Researcher: The target is a DUF317 domain-containing protein from Streptomyces.

Target sequence: MPAAEEIDGDVYVSPVYLAGSTYIGDPALRPLLDAGFTLVNDDLANAYLASPDQKIHAGWLPEGEDDCLWRITGHEQPFTPPRWLATFDHYTPVEVVAAFTTTLAEDQTHGSNASVHGRLGASKTEPLRPLAEAGWRVDHGPYLSVSQPPDRLALVTRVNGRLDHHQEISDQRSKWTVSGGASGYSSEWLGTFTTNTPTHLITATMNRLADPTPVARYKDHLPERNRGAARITPVKPPAPPRWTSSARRSPAPARPWPGR

Starting nanobody: QVQLQESGGGLVQAGGSLRLSCAASGYDFTLIAMGWYRQAPGKEREFVAAISVDGTTNYADSVKGRFTISRDNAKNTVYLQMNSLKPEDTAVYYCAAAAIVSGQIINYWGQGTQVTVSS

Structure prediction before any mutation:
């Protein structure tokens, strides 16, 4: 939970997949910057980050040409086509993206090759485990594996067959999709991962989806369709100064702050 | 389209020095990360050095301390200063670029310049 002085909102919202976008990038970008990624902006204020070895690239693209706000790629070598691609759209809660980028940043600060190639021995379906442990239904079909929470307001899919690498890197097909929220007949937001996206990065994202820890929002900025399904709790303000008329007072008086 | 032109290759004695240049044109150089690869006969192309748009450098272990990559944004050019050259540095050296185009990163390659280090 963030400290009270860091709260940007008037409510706590849970689960995170119903919290909506804040349209800010910093919570997902900061871990990468702290890990030493370099930053450049174009003249449209899009942000492009690159790892020191230039094998990991992350774009925060509010003025990009497609629906992806986030495009994150790993490369076996600098200046070569991506080995993997992860995307999140404009409506994705930034905390979901931050779970991915924080884990990615941790790999980089330890000089790990895991951010490009993944960890040896990981199961292809390992990202579904935290969902199952949190009570999400997991159904394995011959073509798709699918997982949903009890409220059915999030969806994770994995295509079980082989996909063409070029189609995946061109964002035409995705090995994994993750989505949430209610928007008419479809999900509010969408994220995707390719076959070669390191499974521990996907798993960190699924851990965050399944984590009931609330996030701060302004209530009037929440997606309207989500408000009826989300758990919304007011953020308590700091205690007022002691000399207010409430000094007569609550039956169990609060300790007045120092300096008065 | 980004266009890359290498120069500066040639024959040099072991222990000598050589400076390669790569001029980039056709896009805003401040949005282009630059680097060098090399390919010796019968071997795969290998990474040599890279310099990001902000000037952060990265080197292959085999060249650390001997090679220095730098960029001159006023001339749209990247340089590879190669000192203490060894016969095993003999290769065709390729300039590489990653340009940020319309929110995506597009890779470009030069035609290569030959470096030969004689013993």
């Amino acid at each position: 939970m963030p400290a009270a002085e860091e709260i940007d909102g008037d409510v706590y919202v849970s689960p995170v997949y119903l919290a909506g976008s804040t349209y800010i990038g910093d919570p997902a970008l900061r871990p990468l910057l702290d890990a030493g990624f370099t930053l450049v902006n174009d003249d449209l204020a899009n942000a492009y980050l690159a790892s020191p070895d230039q094998k990991i690239h992350a774009g925060w693209l509010p003025e990009g040409e497609d629906d992806c706000l986030w495009r994150i790629t790993g490369h076996e070598q600098p200046f070569t086509p991506p080995r993997w691609l992860a995307t999140f759209d404009h409506y994705t809660p930034v905390e979901v993206v931050a779970a991915f980028t924080t884990t990615l940043a941790e790999d980089q600060t330890h000089g790990s090759n895991a951010s490009v190639h993944g960890r040896l021995g990981a199961s292809k379906t390992e990202p579904l485990r935290p969902l199952a442990e949190a009570g999400w239904r997991v159904d394995h079909g011959p073509y798709l594996s699918v997982s949903q929470p009890p409220d059915r307001l999030a969806l994770v899919t994995r295509v079980n067959g082989r996909l063409d690498h070029h189609q995946e890197i061109s964002d035409q097909r995705s090995k994994w999709t993750v989505s949430g929220g209610a928007s008419g007949y479809s999900s509010e937001w969408l994220g995707t991962f390719t076959t070669n996206t390191p499974t521990h990065l996907i798993t960190a994202t699924m851990n965050r989806l399944a984590d009931p820890t609330p996030v701060a929002r302004y209530k009037d900025h929440l997606p309207e369709r989500n408000r009826g399904a989300a758990r919304i709790t007011p953020v308590k303000p700091p205690a007022p100064p002691r000399w207010t008329s409430s000094a007569r007072r609550s039956p169990a008086p609060a300790r007045p702050w120092p300096g008065r | 389209q980004v266009q890359l032109q290498e120069s500066g290759g040639g024959l040099v004695q072991a222990g000598g020095s050589l400076r390669l240049s790569c001029a980039a044109s056709g896009y805003d150089f401040t949005l282009i990360a630059m680097g060098w690869y090399r390919q010796a006969p019968g071997k795969e192309r290998e990474f040599v050095a890279a310099i990001s748009v902000d000037g952060t450098t990265n080197y292959a272990d085999s060249v650390k301390g001997r090679f220095t990559i730098s960029r001159d944004n006023a001339k749209n050019t990247v340089y590879l200063q190669m000192n203490s050259l060894k016969p095993e540095d003999t290769a065709v050296y390729y300039c590489a670029a990653a340009a940020i185009v319309s929110g995506q990163i597009i890779n470009y390659w030069g035609q290569g310049t030959q470096v030969t280090v004689s013993s």

Modeller: Every structure and outcome here is computed, not measured.

Researcher: Round one makes binder edits M34I, S52N and A96F. M34 grazes target F79, S52 grazes target T38 and Q54, and A96 rests against F79. True or false: this variant is predicted to bind less tightly than the starting template.

Modeller: True, far less tightly. No reliable pose emerges. Phenylalanine at 96 may crowd target F79, but the edits cannot be separated.

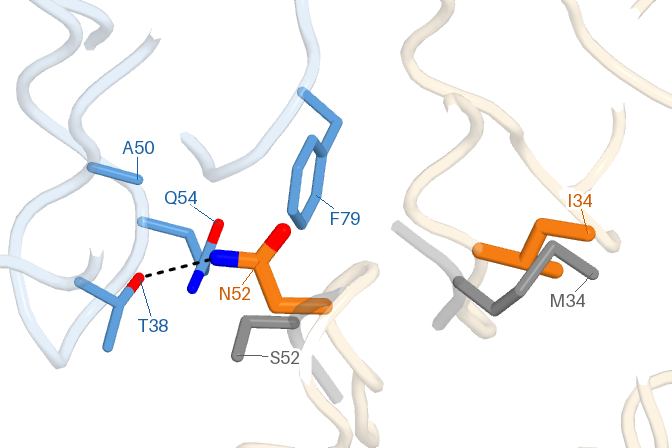
S52N and M34I near target T38, Q54 and F79, with old side chains gray, new ones orange and target residues blue. In every panel, a dashed line is a polar contact in that particular model; the description keeps to bonds found in a majority of the models.

Researcher: Round two tries N58F, I100V and N107Q. N58 touches target D53, I100 meets target Y48, and N107 lies against target F79 and T80, hydrogen-bonding to T80's backbone. How does predicted affinity compare?

Modeller: It falls short of the template. All three keep their neighbours, but that hydrogen bond disappears and binder S102 stops packing against target E65. Either loss could contribute.

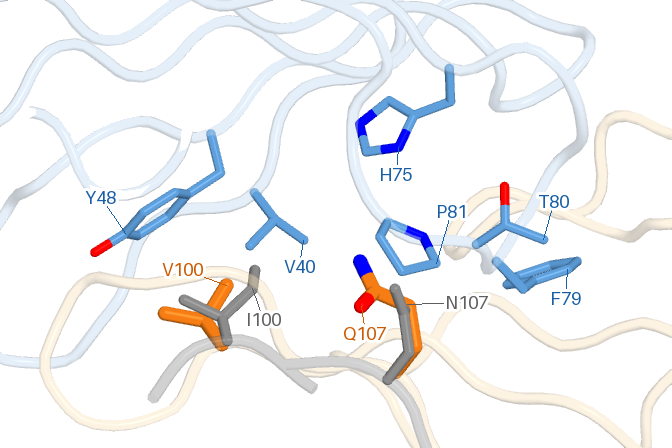
N107Q and I100V near target Y48, F79 and T80.

Researcher: Round three is D54N, in CDR2, where the aspartate touches target T38. What would you anticipate?

Modeller: A predicted improvement, so this becomes the template. Asparagine keeps that contact and hydrogen-bonds to target L39's backbone. Its amide can donate a hydrogen bond, which charged aspartate cannot, and that probably helps.

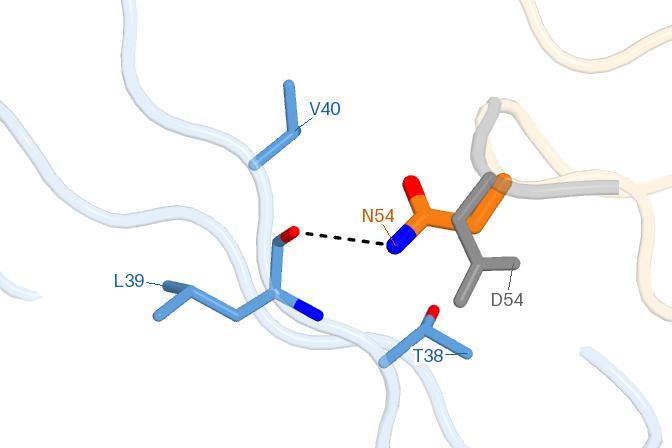
D54N beside target T38, L39 and V40.

Researcher: Round four pairs V53F with N54Y. V53 touches target V40, while N54 engages target T38 and L39. Does the binder become less sticky?

Modeller: Yes, much less in the prediction. F53 contacts target V40 and A50. Y54 keeps the backbone bond but trades target T38 for L39 and V40, and binder S102 loses target E65. Two rings may be hard to accommodate without disturbing CDR3.

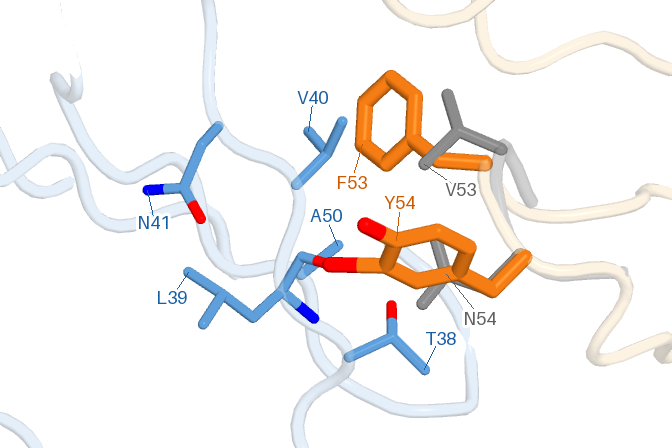
V53F and N54Y near target T38, L39, V40 and A50.

Researcher: Round five combines S52F, S102M and G103I. S52 touches target Q54, S102 hydrogen-bonds to target E65, and G103 skims target Y48, L61 and R71. How does recognition change?

Modeller: Predicted recognition worsens sharply. There is no dependable pose to inspect, though enlarging three small residues plausibly causes crowding.

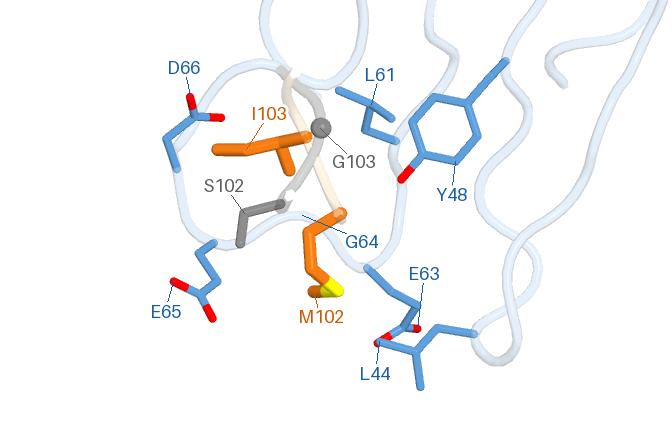
S102M and G103I near target Y48, L61 and E65.

Researcher: Round six takes N107Q alone, at the CDR3 residue touching target F79 and bonding to T80's backbone. True or false: modelled binding weakens.

Modeller: True, and greatly. Glutamine retains both packing and hydrogen bond, so the contacts don't explain the drop.

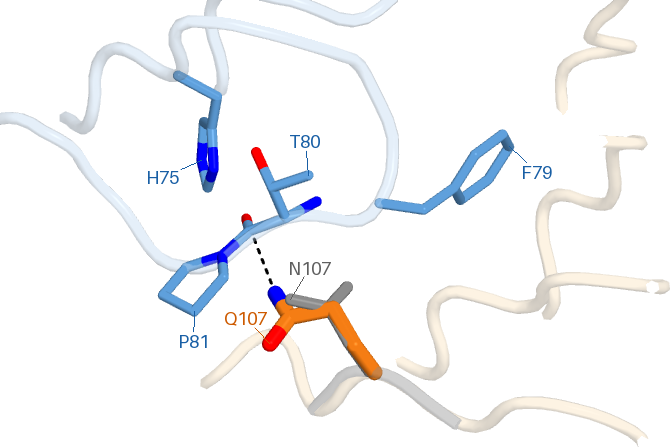
N107Q beside target F79, T80 and P81.

Researcher: Round seven makes A98G and S102G in CDR3. A98 leans on target F79, and S102 bonds to target E65. How does this compare with the template?

Modeller: It comes out ahead in predicted affinity, and both edits carry forward. G98 only brushes target F79, G102 brushes target Y48 and E65, and binder N107 stops packing against target T80. Thinner contacts don't explain a gain; perhaps glycine lets the loop settle more comfortably.

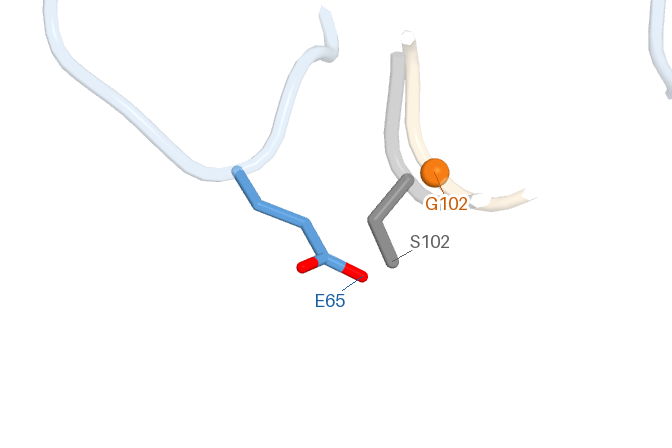
S102G beside target E65.

Researcher: Round eight is G98A, where glycine just reaches target F79. What do you expect for binding?

Modeller: A predicted decline. Alanine regains its packing against target F79, but binder A33 loses its own. The two may compete for the ring in this template.

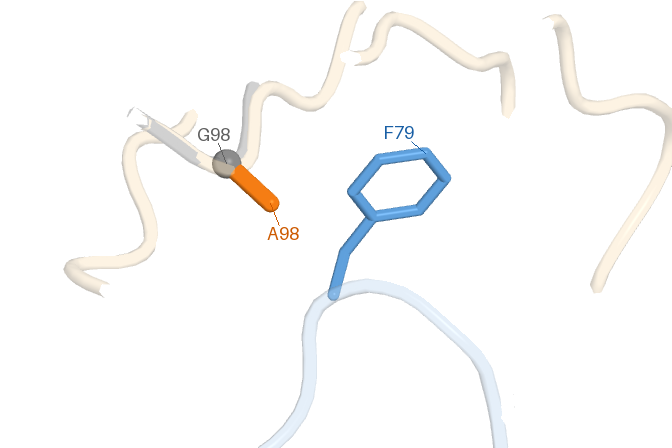
G98A beside target F79.

Researcher: Round nine tries M34W and T56S. M34 grazes target F79, and T56 rests on target P52. Is the binder less sticky?

Modeller: No, it is predicted to be about equally sticky, so the template stays. W34 still only grazes, and S56 has no steady partner. Binder I32, A33 and I105 gain target V40, Q54 and Y48 respectively, perhaps offsetting binder V53's lost packing and N107's lost bond to target T80.

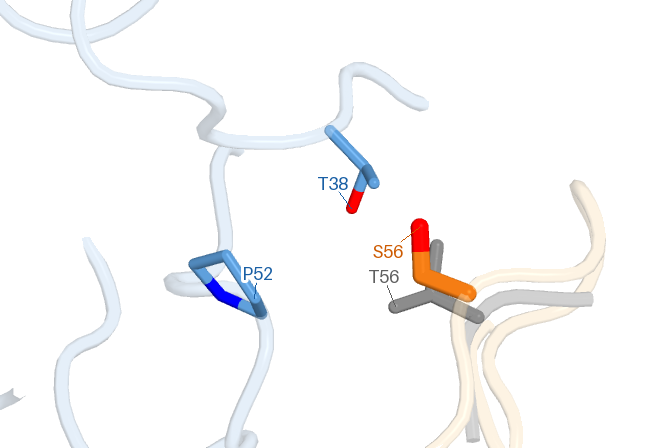
T56S near target T38 and P52.

Researcher: Round ten puts S52K and T56L into CDR2, replacing residues that touch target Q54 and P52 respectively. What happens to recognition?

Modeller: It is computed to be far worse. K52 contacts target P52 and Q54 and bonds to the backbone of target S51 and P52, but L56 finds no stable contact. The pose shifts, separating binder V53 and N58 from target V40 and D53. The longer side chains may displace the loop, outweighing the new bonds.

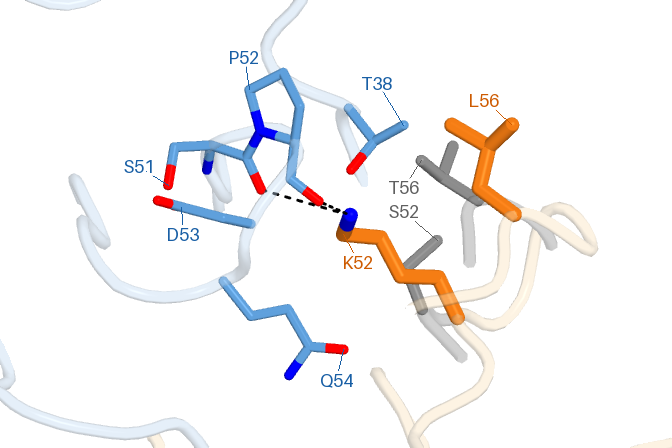
S52K and T56L near target S51, P52 and Q54.

Researcher: Round eleven is N54D. In this template, the asparagine touches and hydrogen-bonds to target T38. True or false: predicted binding is looser.

Modeller: True. Aspartate keeps the packing without the bond. This agrees with round three and suggests that this target strand prefers a neutral amide.

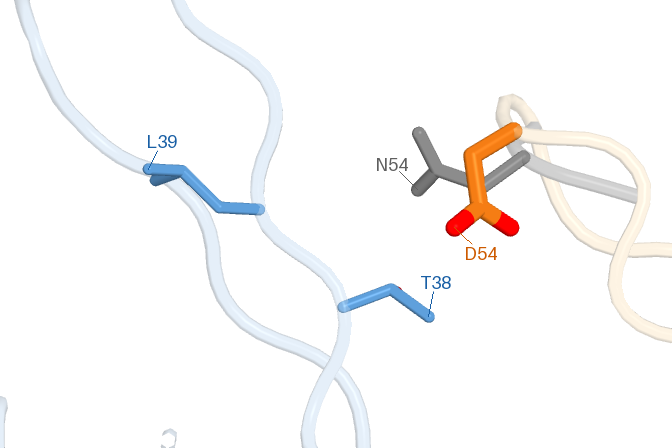
N54D beside target T38 and L39.

Researcher: Round twelve combines G102H and N107Y. G102 skims target Y48 and E65, while N107 touches target F79 and bonds to the backbone there and at T80. Where does affinity stand?

Modeller: Below the template's, by prediction. H102 meets target E65, and Y107 lies against target F79 and T80 without either bond. Binder W109 also loses F79. The tyrosine is a plausible cause, though it isn't isolated.

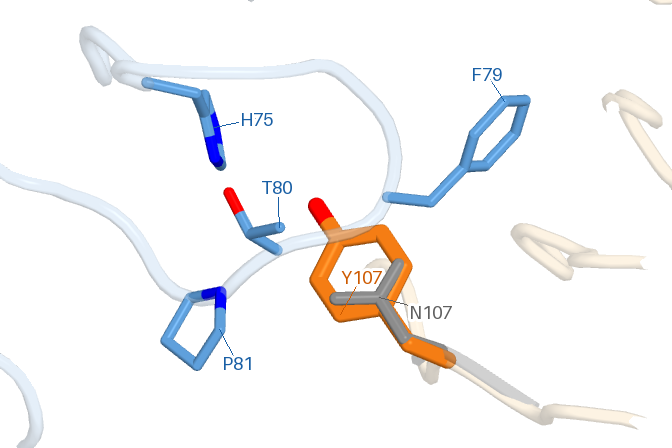
N107Y beside target F79, T80 and P81.

Researcher: Round thirteen makes I32L, G102S and Q104L. I32 has no steady partner, G102 skims target Y48 and E65, and Q104 touches target R71. What would you anticipate?

Modeller: Essentially no predicted change, so the template stays. L32 remains unengaged, S102 only brushes target E65, and L104 keeps target R71. Binder G103 loses its backbone bond to target Y48. These positions seem to tolerate this combination.

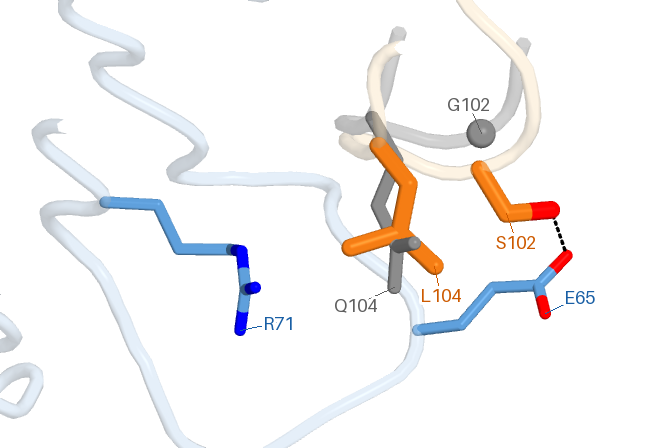
Q104L and G102S near target E65 and R71.

Researcher: Round fourteen tries T30I, G98A and I100V. T30, in CDR1, grazes target V40, G98 grazes target F79, and I100 rests on target Y48. Does stickiness drop?

Modeller: No, the binder is predicted to be stickier, and all three edits are kept. I30 sits against target V40 and D42, A98 against target F79, and V100 against target Y48. Binder A33 and I105 gain target Q54 and Y48, while binder V53 loses V40 and G103 loses its backbone bond. New hydrophobic packing may explain the gain. G98A alone fares worse, so its partners may compensate or change its effect.

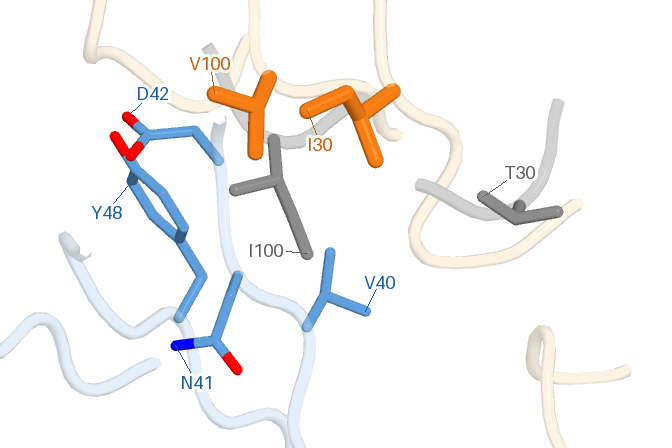
T30I and I100V near target V40, D42 and Y48, with the old binder laid onto the new pose.

Researcher: Which design ranks highest overall?

Modeller: That one, which differs from the start by T30I, D54N, I100V and S102G. Its predicted binding is far better than the start's, and its interface is modelled with confidence.

Final sequence: QVQLQESGGGLVQAGGSLRLSCAASGYDFILIAMGWYRQAPGKEREFVAAISVNGTTNYADSVKGRFTISRDNAKNTVYLQMNSLKPEDTAVYYCAAAAVVGGQIINYWGQGTQVTVSS

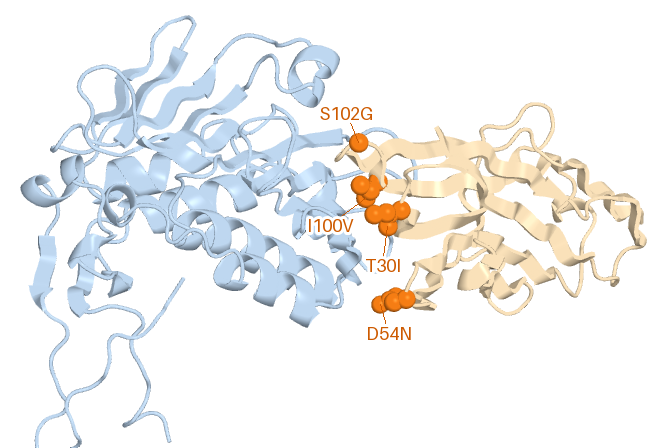
The final complex, with the target pale blue, the binder pale orange and side chains that differ from the start as orange spheres.

Researcher: What does this target want from a binder?

Modeller: The predictions favor surrounding target F79 with the binder's small A33, A50, A96 and A98, plus aromatic W109, while framework Y37 and F47 hold target P78. They favor asparagine at binder 107, bonding to that loop's backbone, and at 54, beside target T38.

In the best model, aliphatic binder residues cover the strands: I30 on target V40 and D42, V100 on target Y48, and I105 on target Y48 and H57. The binder's small, polar T56 and N58 meet target P52 and D53. Binder 102 seems suited to glycine or serine, and the choice of alanine or glycine at 98 may depend on context.

The predictions disfavor aspartate at binder 54 and glutamine at 107. They also disfavor combinations adding bulk at 52, 53, 54, 56, 58, 96, 102, 103 or 107, although the individual culprits remain uncertain.